# Tuning a nanobody against a TIGR00725 family protein

The target, a TIGR00725 family protein: MRKVIVSIIGPSQPSKEVAETAYQVGKLVGARGWVLLSGGRTGVAEWASRGAKESGGLTVGVLPEATPESANPYIDIAIPSGMHEARNFIVVNAADAVIAIGTSFGTISEMAMALRIGKFMVGLHIPKPFILPVREVDSPEEAVSIVAEYLEGRKR

The starting nanobody, numbered sequentially rather than by an antibody scheme: QVQLQESGGGLVQAGGSLRLSCAASEHIPGLAAVGWFRQAPGKEREFVAAIFLIFGDKYYADSVKGRFTISRDNAKRTQYLQMSSLKPEDTAVYYCAAQAFTTYYGSEELLSYWGQGTQVTVSS

Predicted starting complex, target first:
């Protein structure tokens, strides 16, 4: 069985509360031994990657640029795509599950991609009401627990 | 001041059809999605249908899939909800919605625009 990949999507310039949530989600993902995948840059991606590394998890970033230098310092494996915004589909498509944390124009586009291809996704810090039908949860622990339940069901 | 104006609500028998319209008074910068929500008495406002404008993908609540169709005429800044096979459970105030993103102190902020609502009543 290949390693479980959980992709984290969220704003590049999050509020303090959203950033803290990303960090806590990252810690929980890393503690589960899941690979944490992100766009590898700033904001939610950076905070979640930091959390995962502090829990001994593996972090992967799929970067928009053609070189790895823009990766945040918490990325173990930087994949320079050179695809700019189009690389967001790779981040979403590679996931076994997606956790969205906060919203922005970029993040709503990634949510739409996840919905379009049928990826399992939960969201934290989703404005209520939100116009896309994202499953909302109230805590990092709930998000990771629901992902774990989903992934266990897939293994049967 | 962007104004959303619903029309087309009313009373209809179960099994019937109704078409809601919602027009925006002017262009909405940063518009990402348009859609419909509904609220029955004593309940929270719930999602019905949406169009994500960048991809054109349409989304529906499970309770309305196969019965409702959302569409949009961008030139008229108008979205529509075609409701068919209506059930008493569909009785609610229907709100059209538009959600856009704007930049505020370096971070993107969600702006929501709502109509005043139009009553749909499905009699058994």
């Amino acid at each position: 069985m290949r390693k479980v990949i959980v992709s984290i999507i969220g704003p590049s310039q999050p509020s303090k509360e959203v950033a803290e949530t990303a960090y806590q989600v990252g810690k929980l993902v890393g503690a589960r031994g899941w690979v944490l995948l992100s766009g590898g840059r700033t904001g939610v991606a950076e905070w979640a990657s930091r959390g995962a590394k502090e829990s001994g998890g593996l972090t992967v970033g799929v970067l928009p640029e053609a070189t790895p230098e823009s990766a945040n310092p918490y990325i173990d494996i930087a994949i320079p795509s050179g695809m700019h915004e189009a690389r967001n589909f790779i981040v979403v498509n590679a996931a076994d599950a997606v956790i969205a944390i906060g919203t922005s124009f970029g993040t709503i586009s990634e949510m739409a991609m996840a919905l379009r291809i049928g990826k399992f996704m939960v969201g934290l810090h989703i404005p209520k009401p939100f116009i896309l039908p994202v499953r909302e949860v109230d805590s990092p622990e709930e998000a990771v627990s629901i992902v774990a339940e989903y992934l266990e069901g897939r293994k049967r | 001041q962007v104004q959303l104006q619903e029309s087309g609500g009313g009373l209809v028998q179960a099994g019937g059809s109704l078409r809601l319209s919602c027009a925006a008074s002017e262009h909405i910068p940063g518009l990402a999605a348009v859609g419909w929500f509904r609220q029955a008495p004593g309940k929270e406002r719930e999602f019905v249908a949406a169009i994500f404008l960048i991809f054109g993908d349409k989304y529906y609540a499970d309770s309305v899939k196969g019965r409702f169709t959302i569409s949009r005429d961008n030139a008229k800044r108008t979205q529509y909800l075609q409701m068919s096979s209506l059930k008493p459970e569909d009785t609610a105030v229907y709100y059209c919605a538009a959600q856009a993103f704007t930049t505020y102190y370096g971070s993107e902020e969600l702006l929501s625009y709502w109509g005043q609502g139009t009553q749909v009543t499905v009699s058994s």

All structures and outcomes here are model predictions, plausible but not verified by measurement.

## 1. A97N and S107R

The A97N/S107R mutant was dropped, with worse predicted binding than the parent sequence (the best design so far). In the binder's CDR3 loop, Ala97 had only grazed target Ile131, and Ser107 target Gln13. The mutant could not be placed reliably on the target, leaving the cause unclear.

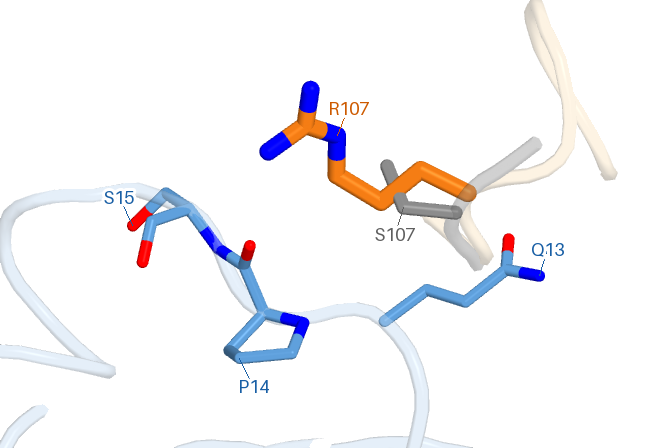
S107R near target Gln13, Pro14 and Ser15, with the old side chain gray, the new one orange and target residues blue. Dashes in these pictures mark polar contacts in a single prediction; the text goes by what most predictions agree on, which may be fewer bonds.

## 2. D57N and F101S

With D57N and F101S, the modelled binder held the target far less firmly, and its position became uncertain. Its CDR2 residue Asp57 had formed a salt bridge with target Arg116, while its CDR3 residue Phe101 lay against target Thr103, Ser104, Phe105 and Ile108. Losing the charge, the ring or both probably hurt.

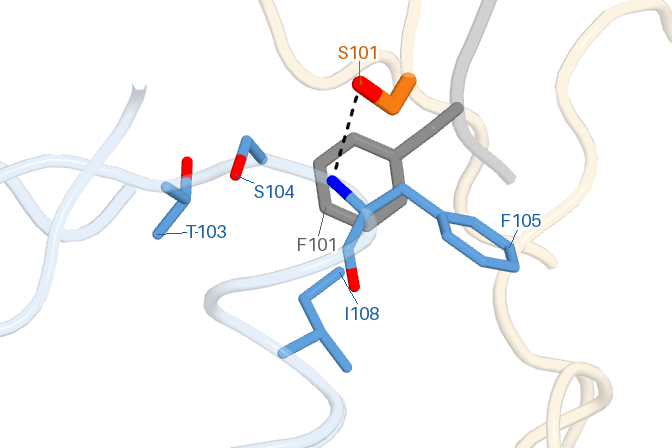
F101S beside target Thr103, Ser104, Phe105 and Ile108.

## 3. A33S and Q99M

After A33S and Q99M, predicted affinity fell sharply, and no trustworthy complex emerged. Binder Ala33, in CDR1, had rested on target Ile131. Binder Gln99, in CDR3, had hydrogen-bonded to the backbone of target Pro129 and Ile131, something methionine's side chain cannot reproduce.

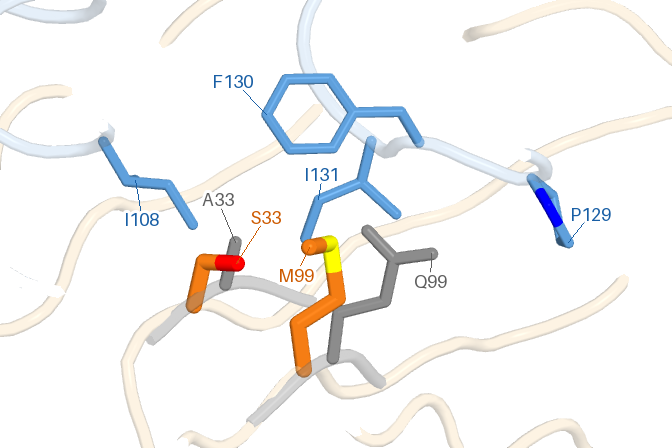
Q99M and A33S near target Pro129, Phe130 and Ile131.

## 4. D57G and Y59K

Next came D57G and Y59K, and computed binding worsened greatly, with no dependable pose. Glycine removed the charge that had paired with target Arg116. Lysine replaced the binder's CDR2 tyrosine, which had covered target Leu115, Leu132 and Pro133, a greasy patch that presumably favors a ring over a charged chain.

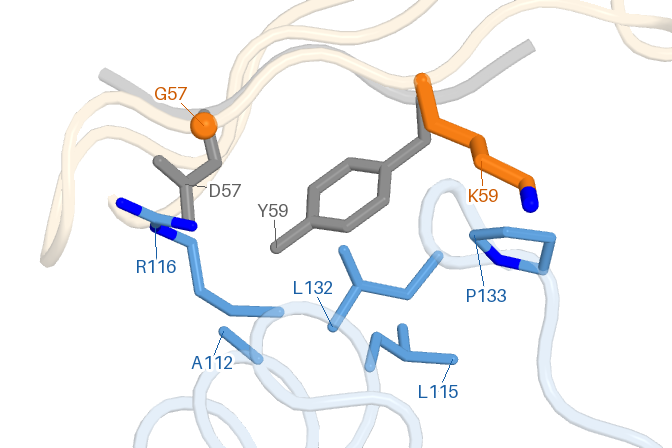
Y59K and D57G near target Leu115, Arg116, Leu132 and Pro133.

## 5. A33Y and Y59W

For A33Y and Y59W, predicted affinity showed a steep decline from the parent sequence. Both enlarged binder side chains that already met the target, around its Ile131, Leu132 and Pro133. Crowding is plausible, though the mutant's placement was too uncertain to show it.

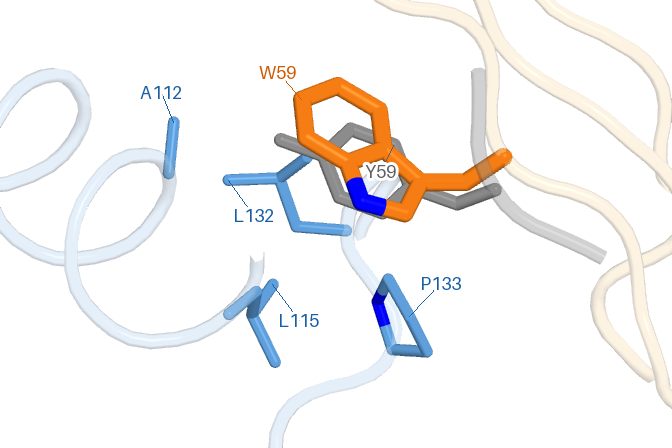
Y59W beside target Leu115, Leu132 and Pro133.

## 6. Y59H and S107T

Y59H with S107T appeared to impair modelled binding and left the pose unresolved. Histidine is smaller and more polar than tyrosine, so it may have covered target Leu115, Leu132 and Pro133 less well. Threonine added a methyl group near target Gln13, to unknown effect.

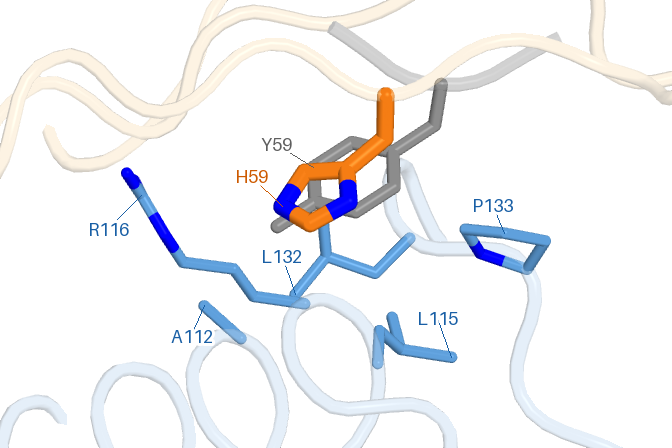
Y59H beside target Leu115, Leu132 and Pro133.

## 7. A97W and F101E

The A97W/F101E mutant was discarded, predicted to bind far worse and lacking a convincing placement. Glutamate put a charge where the binder's ring had met target Phe105 and Ile108. Tryptophan may also have been too bulky for alanine's place near target Ile131.

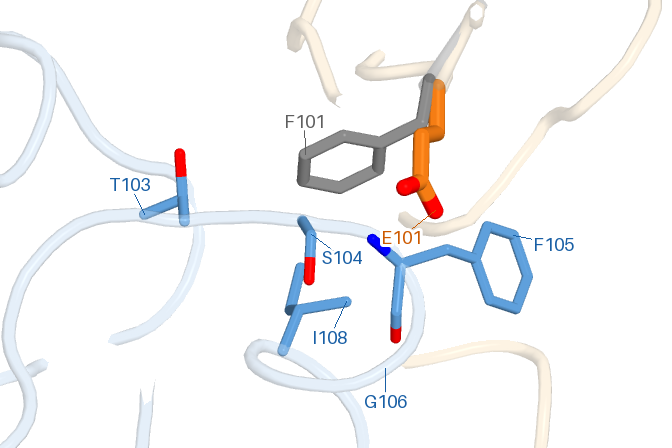
F101E, laid onto the parent's pose, near target Thr103, Ser104, Phe105 and Ile108.

## 8. A33E and Y59L

With A33E and Y59L, the binder's predicted grip was much weaker, and the model settled on no clear arrangement. Burying glutamate against target Ile131 would probably be costly. Leucine kept binder position 59 hydrophobic but lacked the flat face that tyrosine had offered target Leu132 and Pro133.

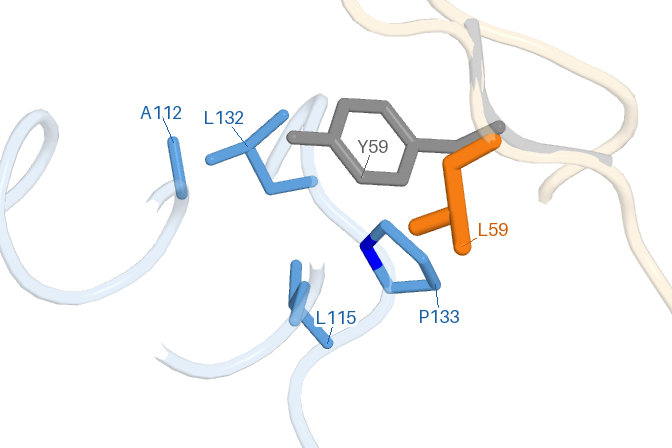
Y59L, laid onto the parent's pose, near target Leu115, Leu132 and Pro133.

## 9. F55E and A97T

When F55E and A97T were introduced, computed affinity fell, and the pose became doubtful. Binder Phe55, in CDR2, had leaned on target Met113, a good partner for an aromatic ring and probably a poor one for glutamate. Threonine's effect near target Ile131 could not be separated out.

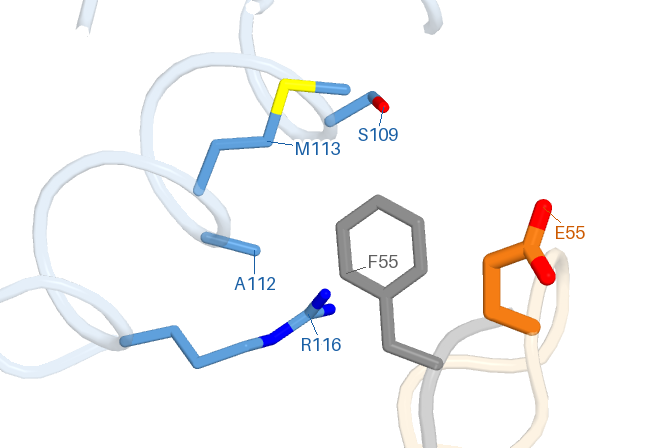
F55E near target Ala112, Met113 and Arg116.

## 10. F52D and S107R

F52D and S107R followed, and predicted binding improved greatly, making this mutant the parent sequence. In CDR2, binder Phe52 had pressed against the target helix at Ile108, Ser109 and Ala112, whereas Asp52 touched target Leu132. Binder Arg107 reached target Ser15, beyond serine's faint contact with Gln13.

Elsewhere, binder Ile54 gained target Ser109 and Ala112, binder Phe55 gained target Arg116, and binder framework residue Phe47 lost target Ile131. Removing the ring may have let CDR2 settle onto the helix, but neither substitution can be credited alone.

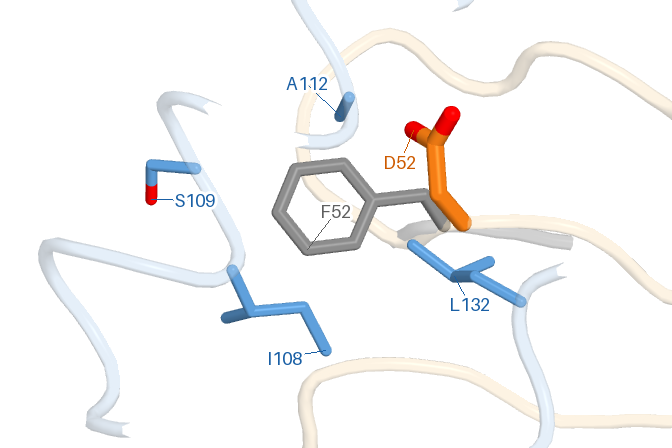
F52D among target Ile108, Ser109, Ala112 and Leu132.

## 11. Y59L and F101N

For Y59L and F101N, modelled affinity dropped far below that of the new parent sequence, with no reliable pose. The binder gave up the rings facing target Leu115, Leu132 and Pro133 on one side and Phe105 and Ile108 on the other. The smaller replacements likely left these surfaces poorly covered.

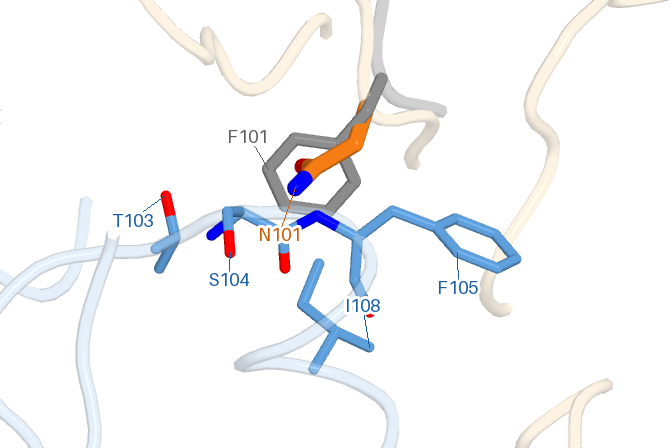
F101N near target Thr103, Ser104, Phe105 and Ile108.

## 12. A97N and L111I

A97N with L111I appeared to improve predicted binding, and both joined the parent sequence. Binder Asn97 only brushed target Ile131, as alanine had, and neither leucine nor isoleucine at CDR3 position 111 touched the target consistently. The contacts did not explain the gain. Notably, A97N and S107R had lost together in mutant 1, so their effects may depend on the surrounding sequence.

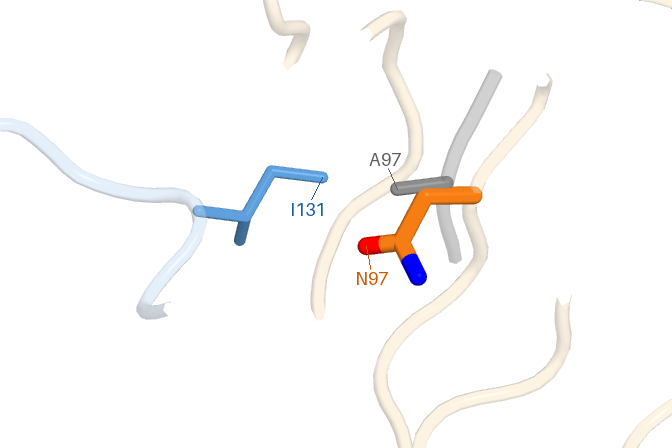
A97N beside target Ile131.

## 13. G30S and F55S

The G30S/F55S mutant was set aside, with far worse computed binding and no secure placement. Binder Phe55 had by now spanned target Ala112, Met113 and Arg116, a stretch serine is too small to cover. Replacing the binder's flexible Gly30, which skimmed target Phe105, might also have disturbed CDR1.

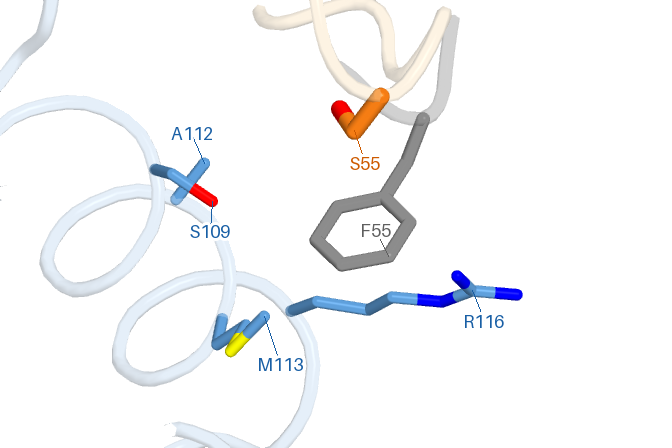
F55S near target Ala112, Met113 and Arg116.

## 14. A100V and F101Y

With A100V and F101Y, the binder was predicted to hold the target far less firmly. Its Tyr101 kept phenylalanine's contacts and added a hydrogen bond to target Thr103, while its position 100 still made no lasting contact. Binder Asn97 gained fuller contact with target Ile131, but binder Ile54 lost target Phe105. These modest shifts did not readily explain so large a loss.

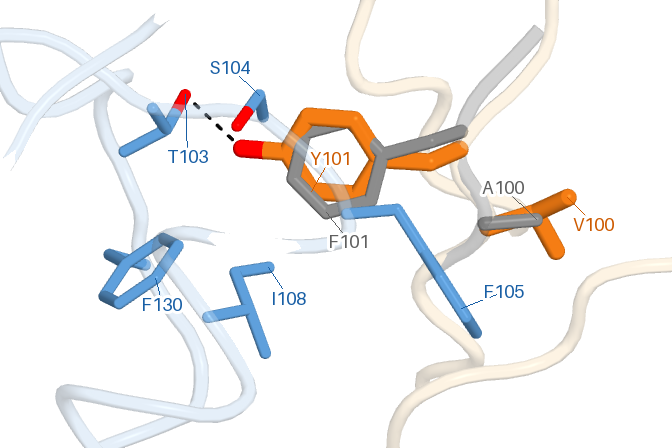
F101Y and A100V near target Thr103, Phe105, Ile108 and Phe130.

## 15. D52V and D57Y

After D52V and D57Y, expected affinity fell. Binder Val52 sat more snugly against target Ala112 and Leu132, and binder Tyr57 met target Ala112 and Arg116, but the salt bridge was gone.

The binder's Phe47 gained target Pro133, its Phe55 gained target Ser109, and its Tyr59 hydrogen-bonded to the backbone of target Ala112. Its Ile54, however, lost target Phe105, Ser109 and Ala112. The new contacts apparently did not repay the losses.

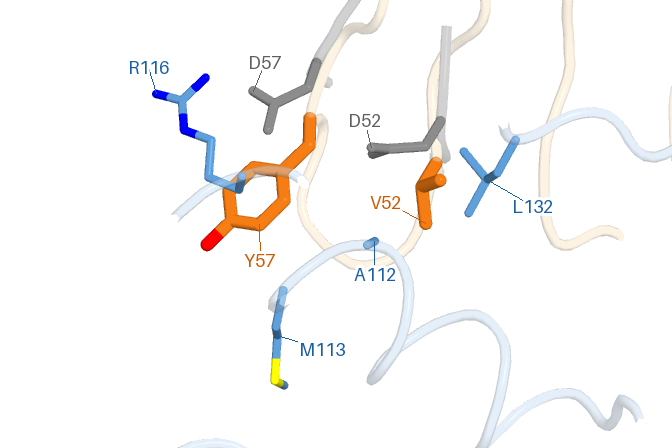
D57Y and D52V near target Ala112, Arg116 and Leu132.

## 16. E108R and L110P

Then came E108R and L110P in CDR3, and modelled binding worsened sharply. Binder Glu108 had touched target Ser104 and hydrogen-bonded to the backbone of Phe105, whereas arginine merely grazed target Gln13. Proline lost leucine's hold on target Pro127 and Phe130.

Binder Gln99 also lost target Phe130 and its hydrogen bond to Pro129, and binder Ile54 lost target Phe105, suggesting a wider loosening.

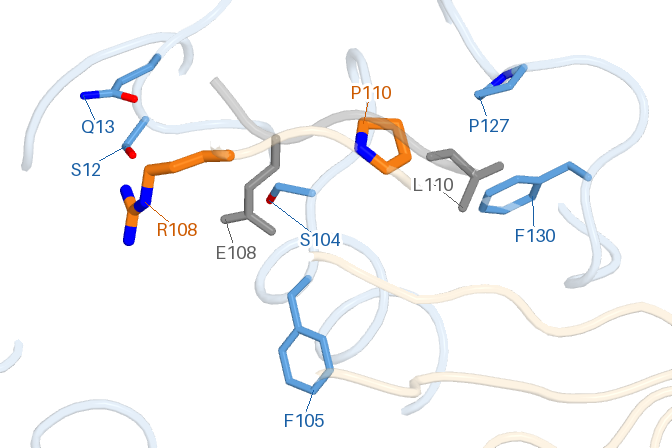
E108R and L110P near target Gln13, Ser104, Phe105, Pro127 and Phe130.

## 17. V34L and F101Y

For V34L and F101Y, predicted affinity declined from the parent sequence. Binder Leu34, in CDR1, touched target Ile131 as lightly as valine had. Binder Tyr101 again kept the ring's contacts and hydrogen-bonded to target Thr103. Both tyrosine mutants thus lost despite the extra bond, though their partner substitutions may have been responsible.

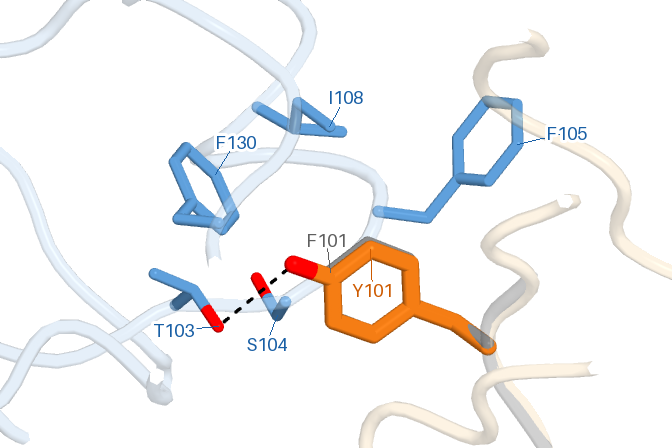
F101Y beside target Thr103, Ser104, Phe105 and Ile108.

## 18. N97A and R107S

The reversions N97A and R107S appeared to impair computed binding. In the parent sequence, Arg107 had hydrogen-bonded to the backbone of target Gln13 and lain along Pro14 and Ser15, while serine hardly reached Gln13. Binder position 97 kept its faint contact with target Ile131, making arginine's loss the likelier, though unproven, cause.

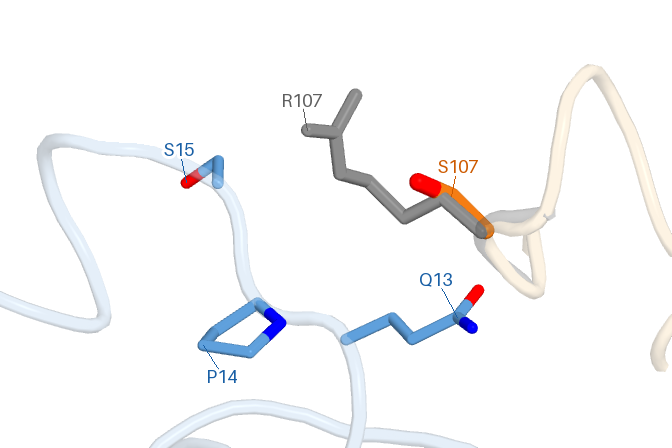
R107S near target Gln13, Pro14 and Ser15.

## What the predictions favor

The best design was mutant 12, carrying F52D, A97N, S107R and L111I. It had a confidently modelled interface and was predicted to bind far better than the starting nanobody.

Its sequence: QVQLQESGGGLVQAGGSLRLSCAASEHIPGLAAVGWFRQAPGKEREFVAAIDLIFGDKYYADSVKGRFTISRDNAKRTQYLQMSSLKPEDTAVYYCNAQAFTTYYGREELISYWGQGTQVTVSS

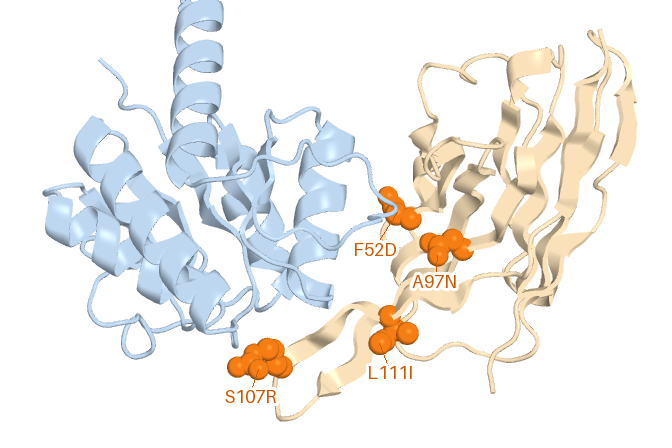
The final complex, with the target pale blue, the binder pale orange and side chains that differ from the start as orange spheres.

Substitutions always came in pairs, so preferences at single positions remain inferences. Along the target's helix, the predictions favor binder Phe101 against Phe105 and Ile108, hydrophobic Ile54 and Phe55 over the stretch from Phe105 to Arg116, and acidic Asp57 opposite Arg116. The best design had a compact aspartate at neighboring binder position 52.

Against the target's loop from Pro127 to Pro133, they favor the binder's small Ala33, aromatic Tyr59 and hydrophobic Leu110, alongside framework Phe37 and Trp114. The binder's polar Gln99, Arg107 and Glu108 supply hydrogen bonds to the target's backbone.

The predictions argue against replacing the rings at binder positions 55, 59 and 101, putting bulk or charge at 33, or giving up the salt bridge and backbone hydrogen bonds for new contacts elsewhere.